# Fitting a nanobody to chlamydial HPr

The starting design was a nanobody that laid its framework face and parts of its three CDR loops against a helical patch on HPr, a phosphocarrier protein from Chlamydiia. All structures here were modeled, so every effect on binding is a prediction rather than a measurement.

Target sequence: MKENSNQKKTCPSQARAYFVVQNDRGIHTRPATEIVRLASQFKCDLRLNYRKIEVNARSILGILMLEAGKGARILVKAKGDDAEEAILAMKKLASEQFHIKY

Starting nanobody: QVQLQESGGGLVMTGGSLRLSCAVSGRTLDRSIHAWFRQAPGKEREFVSGMDLSDGSTYSADSVKDRFTISRDKTKNTVYLQMNSLKPEDTAVYYCAAEQEYWNPSLGRYVIDLYWGQGTQVTVSS

Folding the sequences together gives this model.
């Protein structure tokens, strides 16, 4: 009956998840630099989405344009063979407050 | 090499208007973002307004979004910031910034370079 499976035909991998900005000063230049550094470790296309703005995770100016403050829910979207790994890494980085010590 | 030159700053009264210009020299930029930032004395540099040149999308900080407008003149390779209804808290040095995206075959991905202008002073008096 049902024979139409598109799962394998829709590769490469895609993944998405949210993280919440925990940094008191939000995503300013230092967290933005850490995001770009992480994104550079992967080959997949990485996007960040916040309040109808979607930007390249490798763009410092793009990330700053989000104006994501403490508590902002950021959607991370990844497309490529290493998409799942990139999403997990980004969530981990956010949970560590982008390596910013206060 | 990409170079950015701001102009159009100055002294203006509260409620007045100014238009800042950012002339881009060197390479023609595509797949890039242009943005304006500002820095008041004793404060960190903050985002004001930006444009994604790939699709013309514009974004502005909440504090200025209904007063400031970013635009571009492709023929002059220049980005503008129209500043209306100026307030004393808008007093700052305004910086133009741009990113140039290009393909790096050694890395197998796009790489982004970031450039800043020298800044132009805007002073809003009561």
């Amino acid at each position: 009956m049902k024979e139409n499976s598109n799962q394998k035909k829709t590769c490469p991998s895609q993944a998405r998840a949210y993280f919440v900005v925990q940094n008191d000063r939000g995503i300013h230049t230092r967290p933005a630099t850490e995001i770009v550094r992480l994104a550079s470790q992967f080959k997949c296309d990485l996007r960040l989405n916040y309040r109808k703005i979607e930007v390249n995770a490798r763009s410092i100016l793009g990330i700053l344009m989000l104006e994501a403050g403490k508590g902002a829910r950021i959607l991370v979207k990844a497309k490529g063979d290493d998409a799942e790994e990139a999403i997990l890494a980004m969530k981990k980085l956010a949970s560590e407050q982008f390596h910013i010590k206060y | 090499q990409v170079q950015l030159q701001e102009s159009g700053g100055g002294l203006v009264m509260t409620g007045g208007s100014l238009r800042l210009s950012c002339a881009v020299s060197g390479r023609t930029l595509d797949r890039s973002i242009h943005a304006w930032f500002r820095q008041a004395p004793g404060k960190e540099r903050e985002f004001v307004s930006g444009m994604d040149l790939s699709d013309g999308s514009t974004y502005s900080a909440d504090s200025v979004k209904d007063r400031f407008t970013i635009s571009r003149d492709k023929t002059k390779n220049t980005v503008y910031l129209q500043m209306n209804s100026l307030k004393p808290e808008d007093t700052a040095v305004y910086y133009c910034a741009a990113e140039q995206e290009y393909w790096n075959p050694s890395l197998g991905r796009y790489v982004i370079d970031l450039y800043w202008g020298q800044g132009t002073q805007v002073t809003v008096s009561s």

Numbering runs sequentially along each chain, without an antibody scheme. The target's Leu61 was surrounded by the binder's Ile33, Phe37, Ala97 and Leu114, while its Met65 lay against Ile33, Phe47 and Tyr59. In CDR3, Glu99 hydrogen-bonded to target Ser59 and the backbone of Ile60 and Leu61. Framework Glu44 formed a salt bridge with target Arg25. Each mutant was made from the best design so far, called the parent.

## CDR2 and target Met65

The first edit, D52L, replaced a CDR2 aspartate that had no lasting contact with the target. Predicted affinity rose, and this mutant became the parent. Leu52 rested against target Met65, probably because a hydrophobic side chain suits methionine better than a carboxylate does. Elsewhere, binder Glu101 gained a salt bridge to target Arg47 and a hydrogen bond to Asn56, although binder Arg31 also came near the like-charged Arg47.

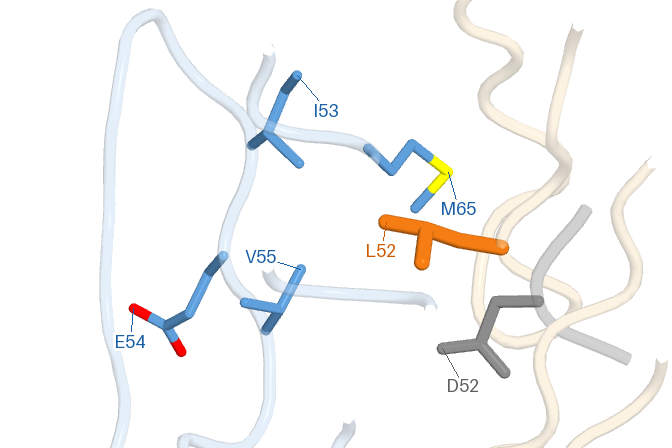
D52L beside target Ile53, Val55 and Met65, with the old side chain gray, the new one orange and target residues blue. Each close-up shows one of several predicted models, with close polar atoms joined by dashes; the discussion ignores those that don't recur across predictions.

G50E and Y59L together changed Gly50, which grazed target Met65, and Tyr59, which lay on target Ile53 and Met65. The mutant scored far below the parent and was dropped. It could not be placed reliably on the target, so its contacts are unknown. A charged side chain near Met65 is a plausible cause, but losing the tyrosine may also have mattered.

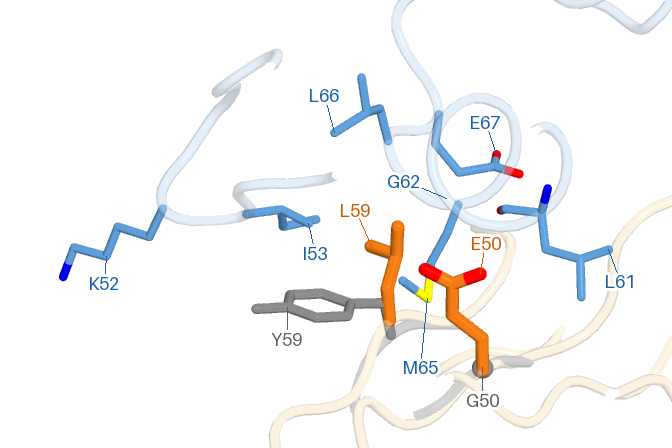
G50E and Y59L, overlaid on the parent's pose, near target Ile53, Leu61 and Met65.

The next mutant combined R31P, G50D, L52A and Y110L. Arg31 had been near target Arg47, Gly50 and Leu52 bordered Met65, and Tyr110 brushed Asp45, Arg47 and Asn56. Predicted binding was much weaker, and the parent stayed. Again no dependable pose emerged. An acid at position 50 and a shortened residue 52 could both have spoiled the fit around Met65, though no edit can be singled out.

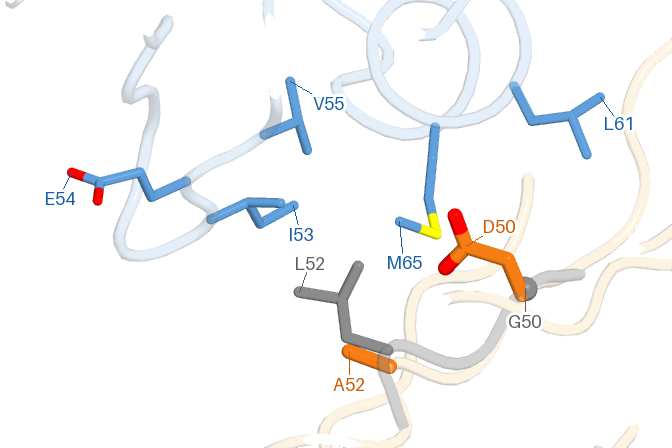
G50D and L52A, overlaid on the parent's pose, near target Ile53, Leu61 and Met65.

## CDR3 and the start of the target helix

E99A removed the glutamate that bonded to target Ser59 and the adjoining backbone, while I112V shortened a residue lying against target Asn56, Arg58 and Ser59. The pair was computed to be strongly unfavorable and was discarded. The nanobody sat differently, with Ala99 only skimming target Leu61 and Leu64, and Val112 moving over to Leu64, Met65 and Glu67. The first turn of a helix exposes backbone NH groups that suit a carboxylate, so Glu99 may have been fixing the binder's position.

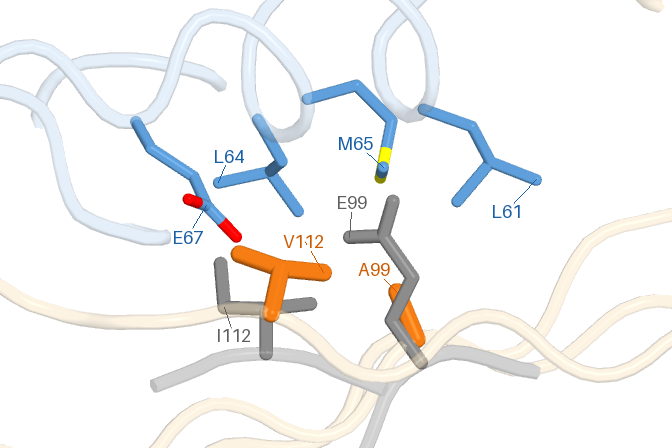
E99A and I112V near target Leu61, Leu64, Met65 and Glu67, with the parent overlaid on the mutant's pose.

E99K and I112V changed those positions again, this time with I33L and A98L. Ile33 had leaned on target Leu61, which Ala98 scarcely reached. Predicted affinity fell, so the parent was kept. The pose was again altered: Lys99 formed a salt bridge with target Glu67 and a hydrogen bond to the Leu64 backbone. Leu33 met Leu61 and Met65, while Leu98 and Val112 made little or no contact. The new salt bridge apparently did not make up for the arrangement that was lost.

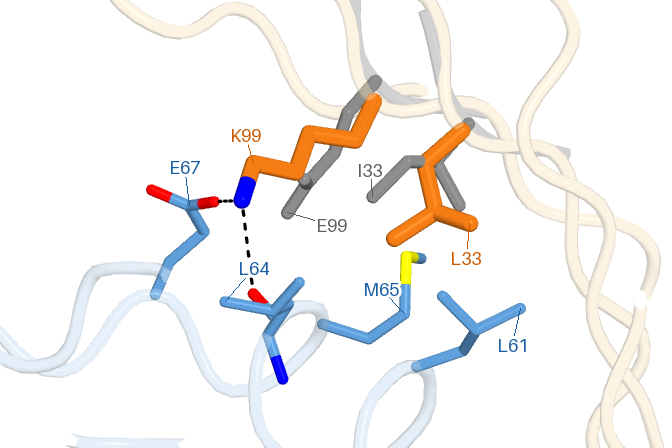
E99K and I33L near target Leu61, Leu64, Met65 and Glu67, with the parent overlaid on the mutant's pose.

## Around the hydrophobic patch

I112V was next paired with Y59N. Ile112 had contacted target Asn56, Arg58 and Ser59, and Tyr59 had covered Ile53 and Met65. This mutant scored above the parent, and both edits were carried forward. Asn59 kept the tyrosine's partners, reached target Glu67 and hydrogen-bonded to the backbone of Met65 and Leu66. Val112 kept the isoleucine's partners. The amide's new bonds are a likely explanation, although neither edit was tested alone. Since valine was acceptable here, the earlier pose changes point more toward the loss of Glu99.

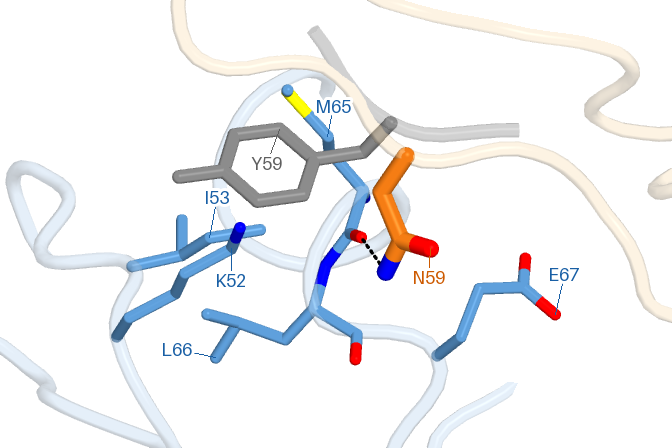
Y59N beside target Ile53, Met65, Leu66 and Glu67.

S57K, E101H, W103D and G108E came together. Ser57 had lightly touched target Met65, Glu101 had bonded to Arg47 and Asn56, and Trp103 and Gly108 had no persistent partners. Predicted binding was stronger, making this the new parent. Lys57 hydrogen-bonded to the backbone of target Lys52. His101 gave up the glutamate's bonds and only grazed Ser59, Glu108 just reached Lys43, and Asp103 stayed unengaged.

Neighbors adjusted too. Binder Ile33 and Tyr110 settled against target Leu61 and Asn56 respectively, Arg31 drew away from target Arg47, and Asn59 lost its bond to Leu66. The lysine's bond or reduced charge repulsion could have helped, but the credit belongs to the set.

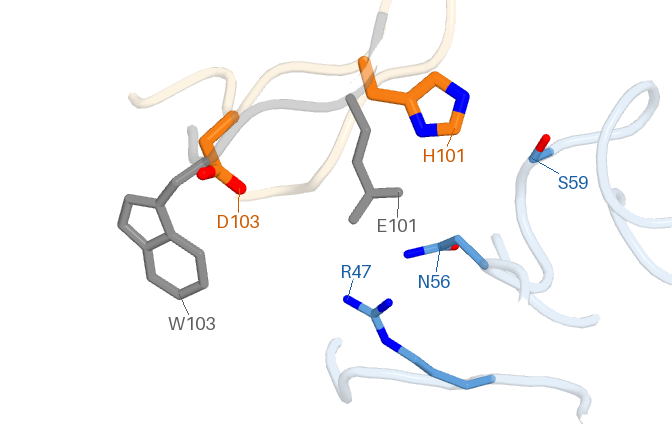
E101H and W103D with target Arg47, Asn56 and Ser59.

A98Y enlarged a CDR3 alanine at the fringe of target Leu61. Predicted affinity was essentially unchanged, and Ala98 was retained. The tyrosine made only the same glancing contact, suggesting that its ring lay outside the interface.

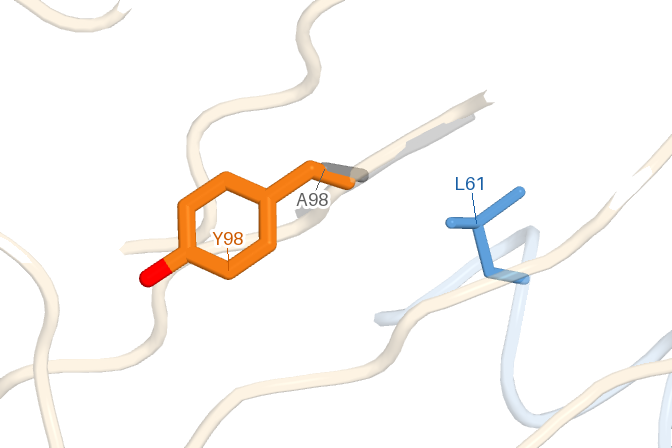
A98Y near target Leu61.

N59T replaced the asparagine that rested on target Met65 and bonded to its backbone. The edit was computed to be unfavorable and was not kept. Thr59 preserved both interactions and added contact with target Glu67, while binder Ala35 reached Leu61. These contacts do not explain the decline.

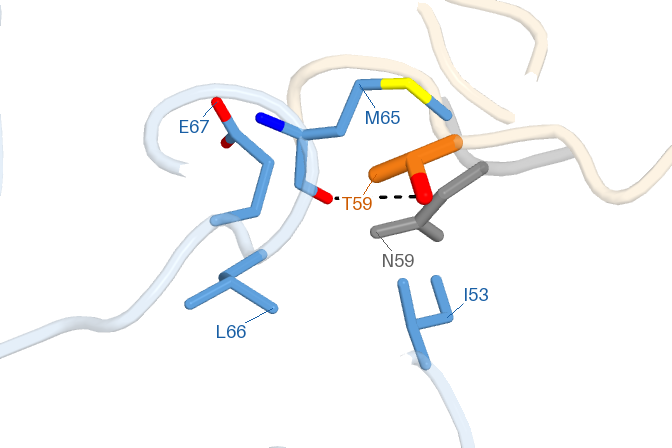
N59T beside target Ile53, Met65, Leu66 and Glu67.

N104S altered a CDR3 residue with no regular target partner. The mutant scored about level with the parent, which stayed. Ser104 was equally uninvolved, and a regained bond from binder Asn59 to the target's Leu66 backbone brought no evident benefit.

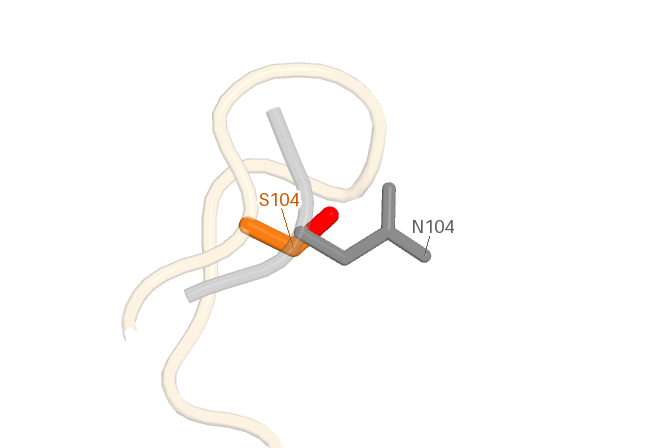
N104S, with no target residue near enough to show.

## The flanks at target Met65 and Arg58

G50P and Y110H edited both flanks. Gly50 had skimmed target Met65, while Tyr110 lay against Asn56 and Arg58 and bonded to Arg58 through its own backbone. Predicted affinity fell sharply, and the mutant was set aside. Pro50 made no stable contact, and His110 hardly reached the tyrosine's partners. Binder Phe47, Leu52 and Lys57 lost their respective contacts with target Glu67, Met65 and Lys52, although Ala35 and Leu114 gained contacts with Leu61 and Ile60. Proline may have distorted the CDR2 backbone, but its effect cannot be separated from the histidine's.

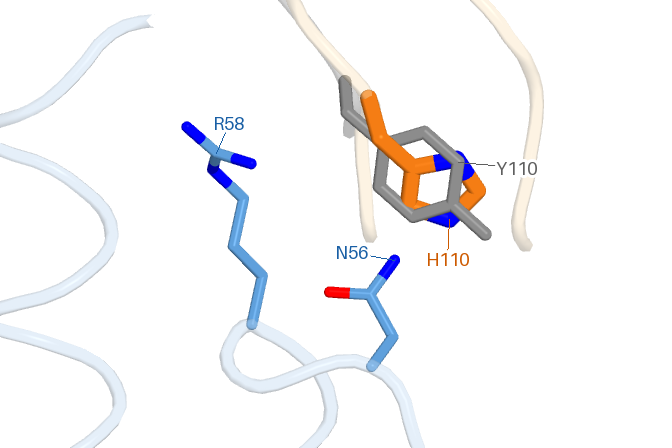
Y110H beside target Asn56 and Arg58.

M51I changed a CDR2 residue in marginal contact with target Met65. Predicted binding held roughly steady, so Met51 remained. Ile51 was just as peripheral, which may explain the tolerance. Binder Ile33 picked up Met65 and Arg109 moved away from target Arg58, with no clear net effect.

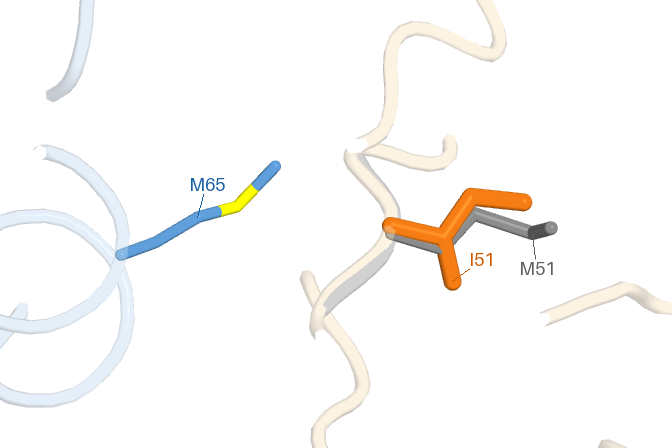
M51I near target Met65.

Another mutant carried L52I, Y110G, V112L and L114Y. Leu52 had touched target Met65, Tyr110 had touched Asn56 and Arg58, Val112 had met Arg58, and Leu114 had met Leu61. It scored below the parent and was dropped. Ile52 still met Met65, Leu112 contacted Arg58 and Ser59, and Gly110 lost contact. Tyr114 stayed on Leu61 and bonded to the backbone of Arg58 and Ile60. However, binder Glu99 lost its bonds to the target backbone, and Ile33 left Leu61. The bulkier residues may have gained their contacts at the expense of more useful ones.

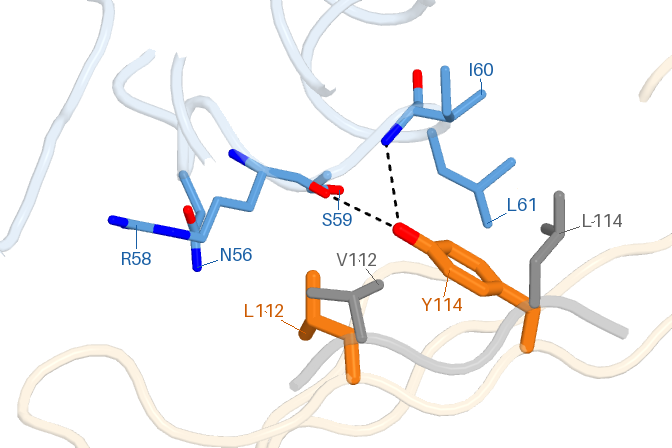
L114Y and V112L beside target Arg58, Ser59, Ile60 and Leu61.

L52G, on its own, removed the leucine side chain that lay on target Met65. Predicted binding weakened, and Leu52 was kept. Glycine scarcely reached the methionine, and binder Lys57 lost its bond to target Lys52. Together with D52L, this suggests that hydrophobic bulk here mattered beyond simply removing the original charge.

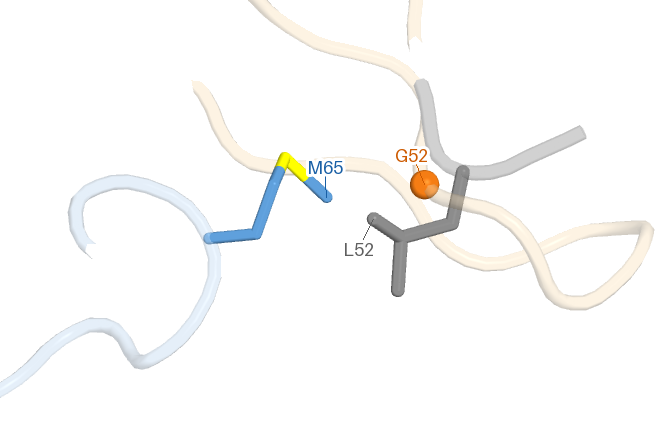
L52G near target Met65, with the parent overlaid on the mutant's pose.

K57F and V112Q replaced the lysine bonded to the target's Lys52 backbone and the valine resting on Arg58. The combination was computed to be highly unfavorable, leaving the parent in place. Phe57 lay on target Ile53 without that hydrogen bond, Gln112 still met Arg58, and binder Tyr110 lost Asn56. These losses may have contributed, but they do not clearly account for so large a drop.

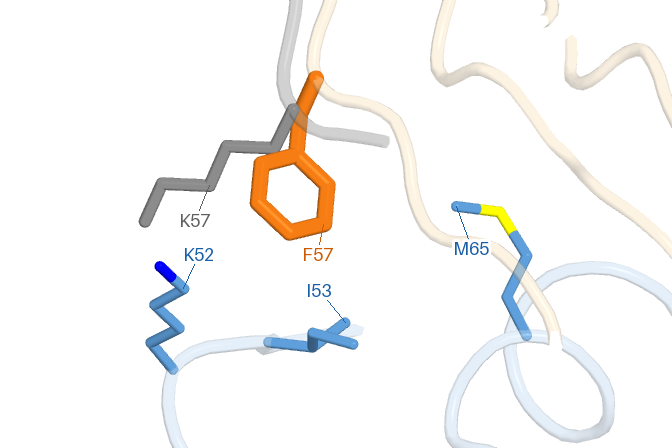
K57F beside target Lys52, Ile53 and Met65.

Y110D put an acid in place of the ring that lay against target Asn56 and Arg58. Predicted affinity stayed about the same, and the edit was not adopted. Asp110 hydrogen-bonded to Asn56 and formed a salt bridge with Arg58, while binder Glu108 paired with target Lys43 and Arg109 reached Ser40. Polar interactions seem to have roughly compensated for the lost aromatic contact.

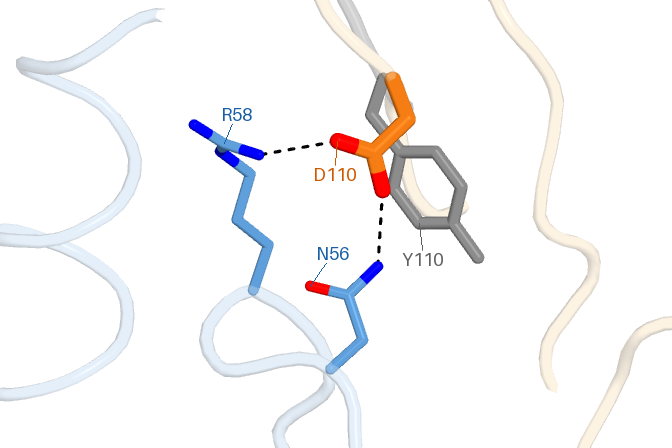
Y110D beside target Asn56 and Arg58.

## The whole interface

The best design carried D52L, S57K, Y59N, E101H, W103D, G108E and I112V. It scored far above the starting nanobody, and its interface was modeled with confidence.

Final nanobody: QVQLQESGGGLVMTGGSLRLSCAVSGRTLDRSIHAWFRQAPGKEREFVSGMLLSDGKTNSADSVKDRFTISRDKTKNTVYLQMNSLKPEDTAVYYCAAEQHYDNPSLERYVVDLYWGQGTQVTVSS

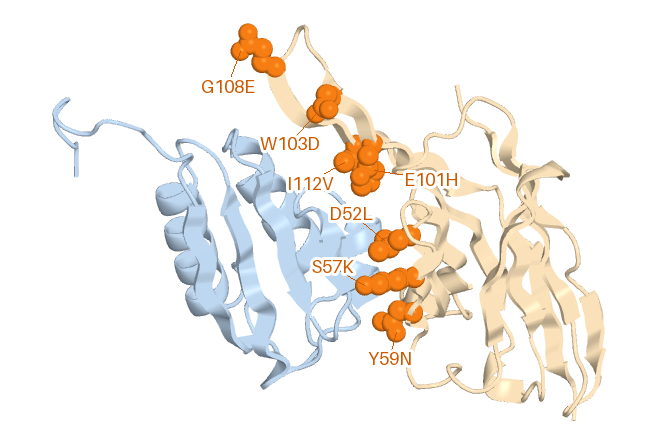
The final complex, with the target pale blue, the binder pale orange and side chains that differ from the start as orange spheres.

The predictions favor a binder that covers the target's Leu61, Leu64 and Met65 with hydrophobic side chains. Ile33, Phe37, Phe47, Leu52, Ala97 and Leu114 supplied that cover, with the most direct evidence supporting Leu52. They also favor polar groups that meet the target's backbone: Glu99 at the start of the helix, Asn59 rather than threonine at Met65 and, less certainly, Lys57 at Lys52. Beside target Asn56 and Arg58, binder position 110 accepted either tyrosine or aspartate, and valine sufficed at 112. Single edits at the peripheral positions 51, 98 and 104 made little difference.

The predictions argue against stripping the side chain from binder position 52. On the evidence of combined edits, they also discourage replacing or displacing Glu99, putting an acid or proline in place of Gly50, and pairing Phe57 with Gln112.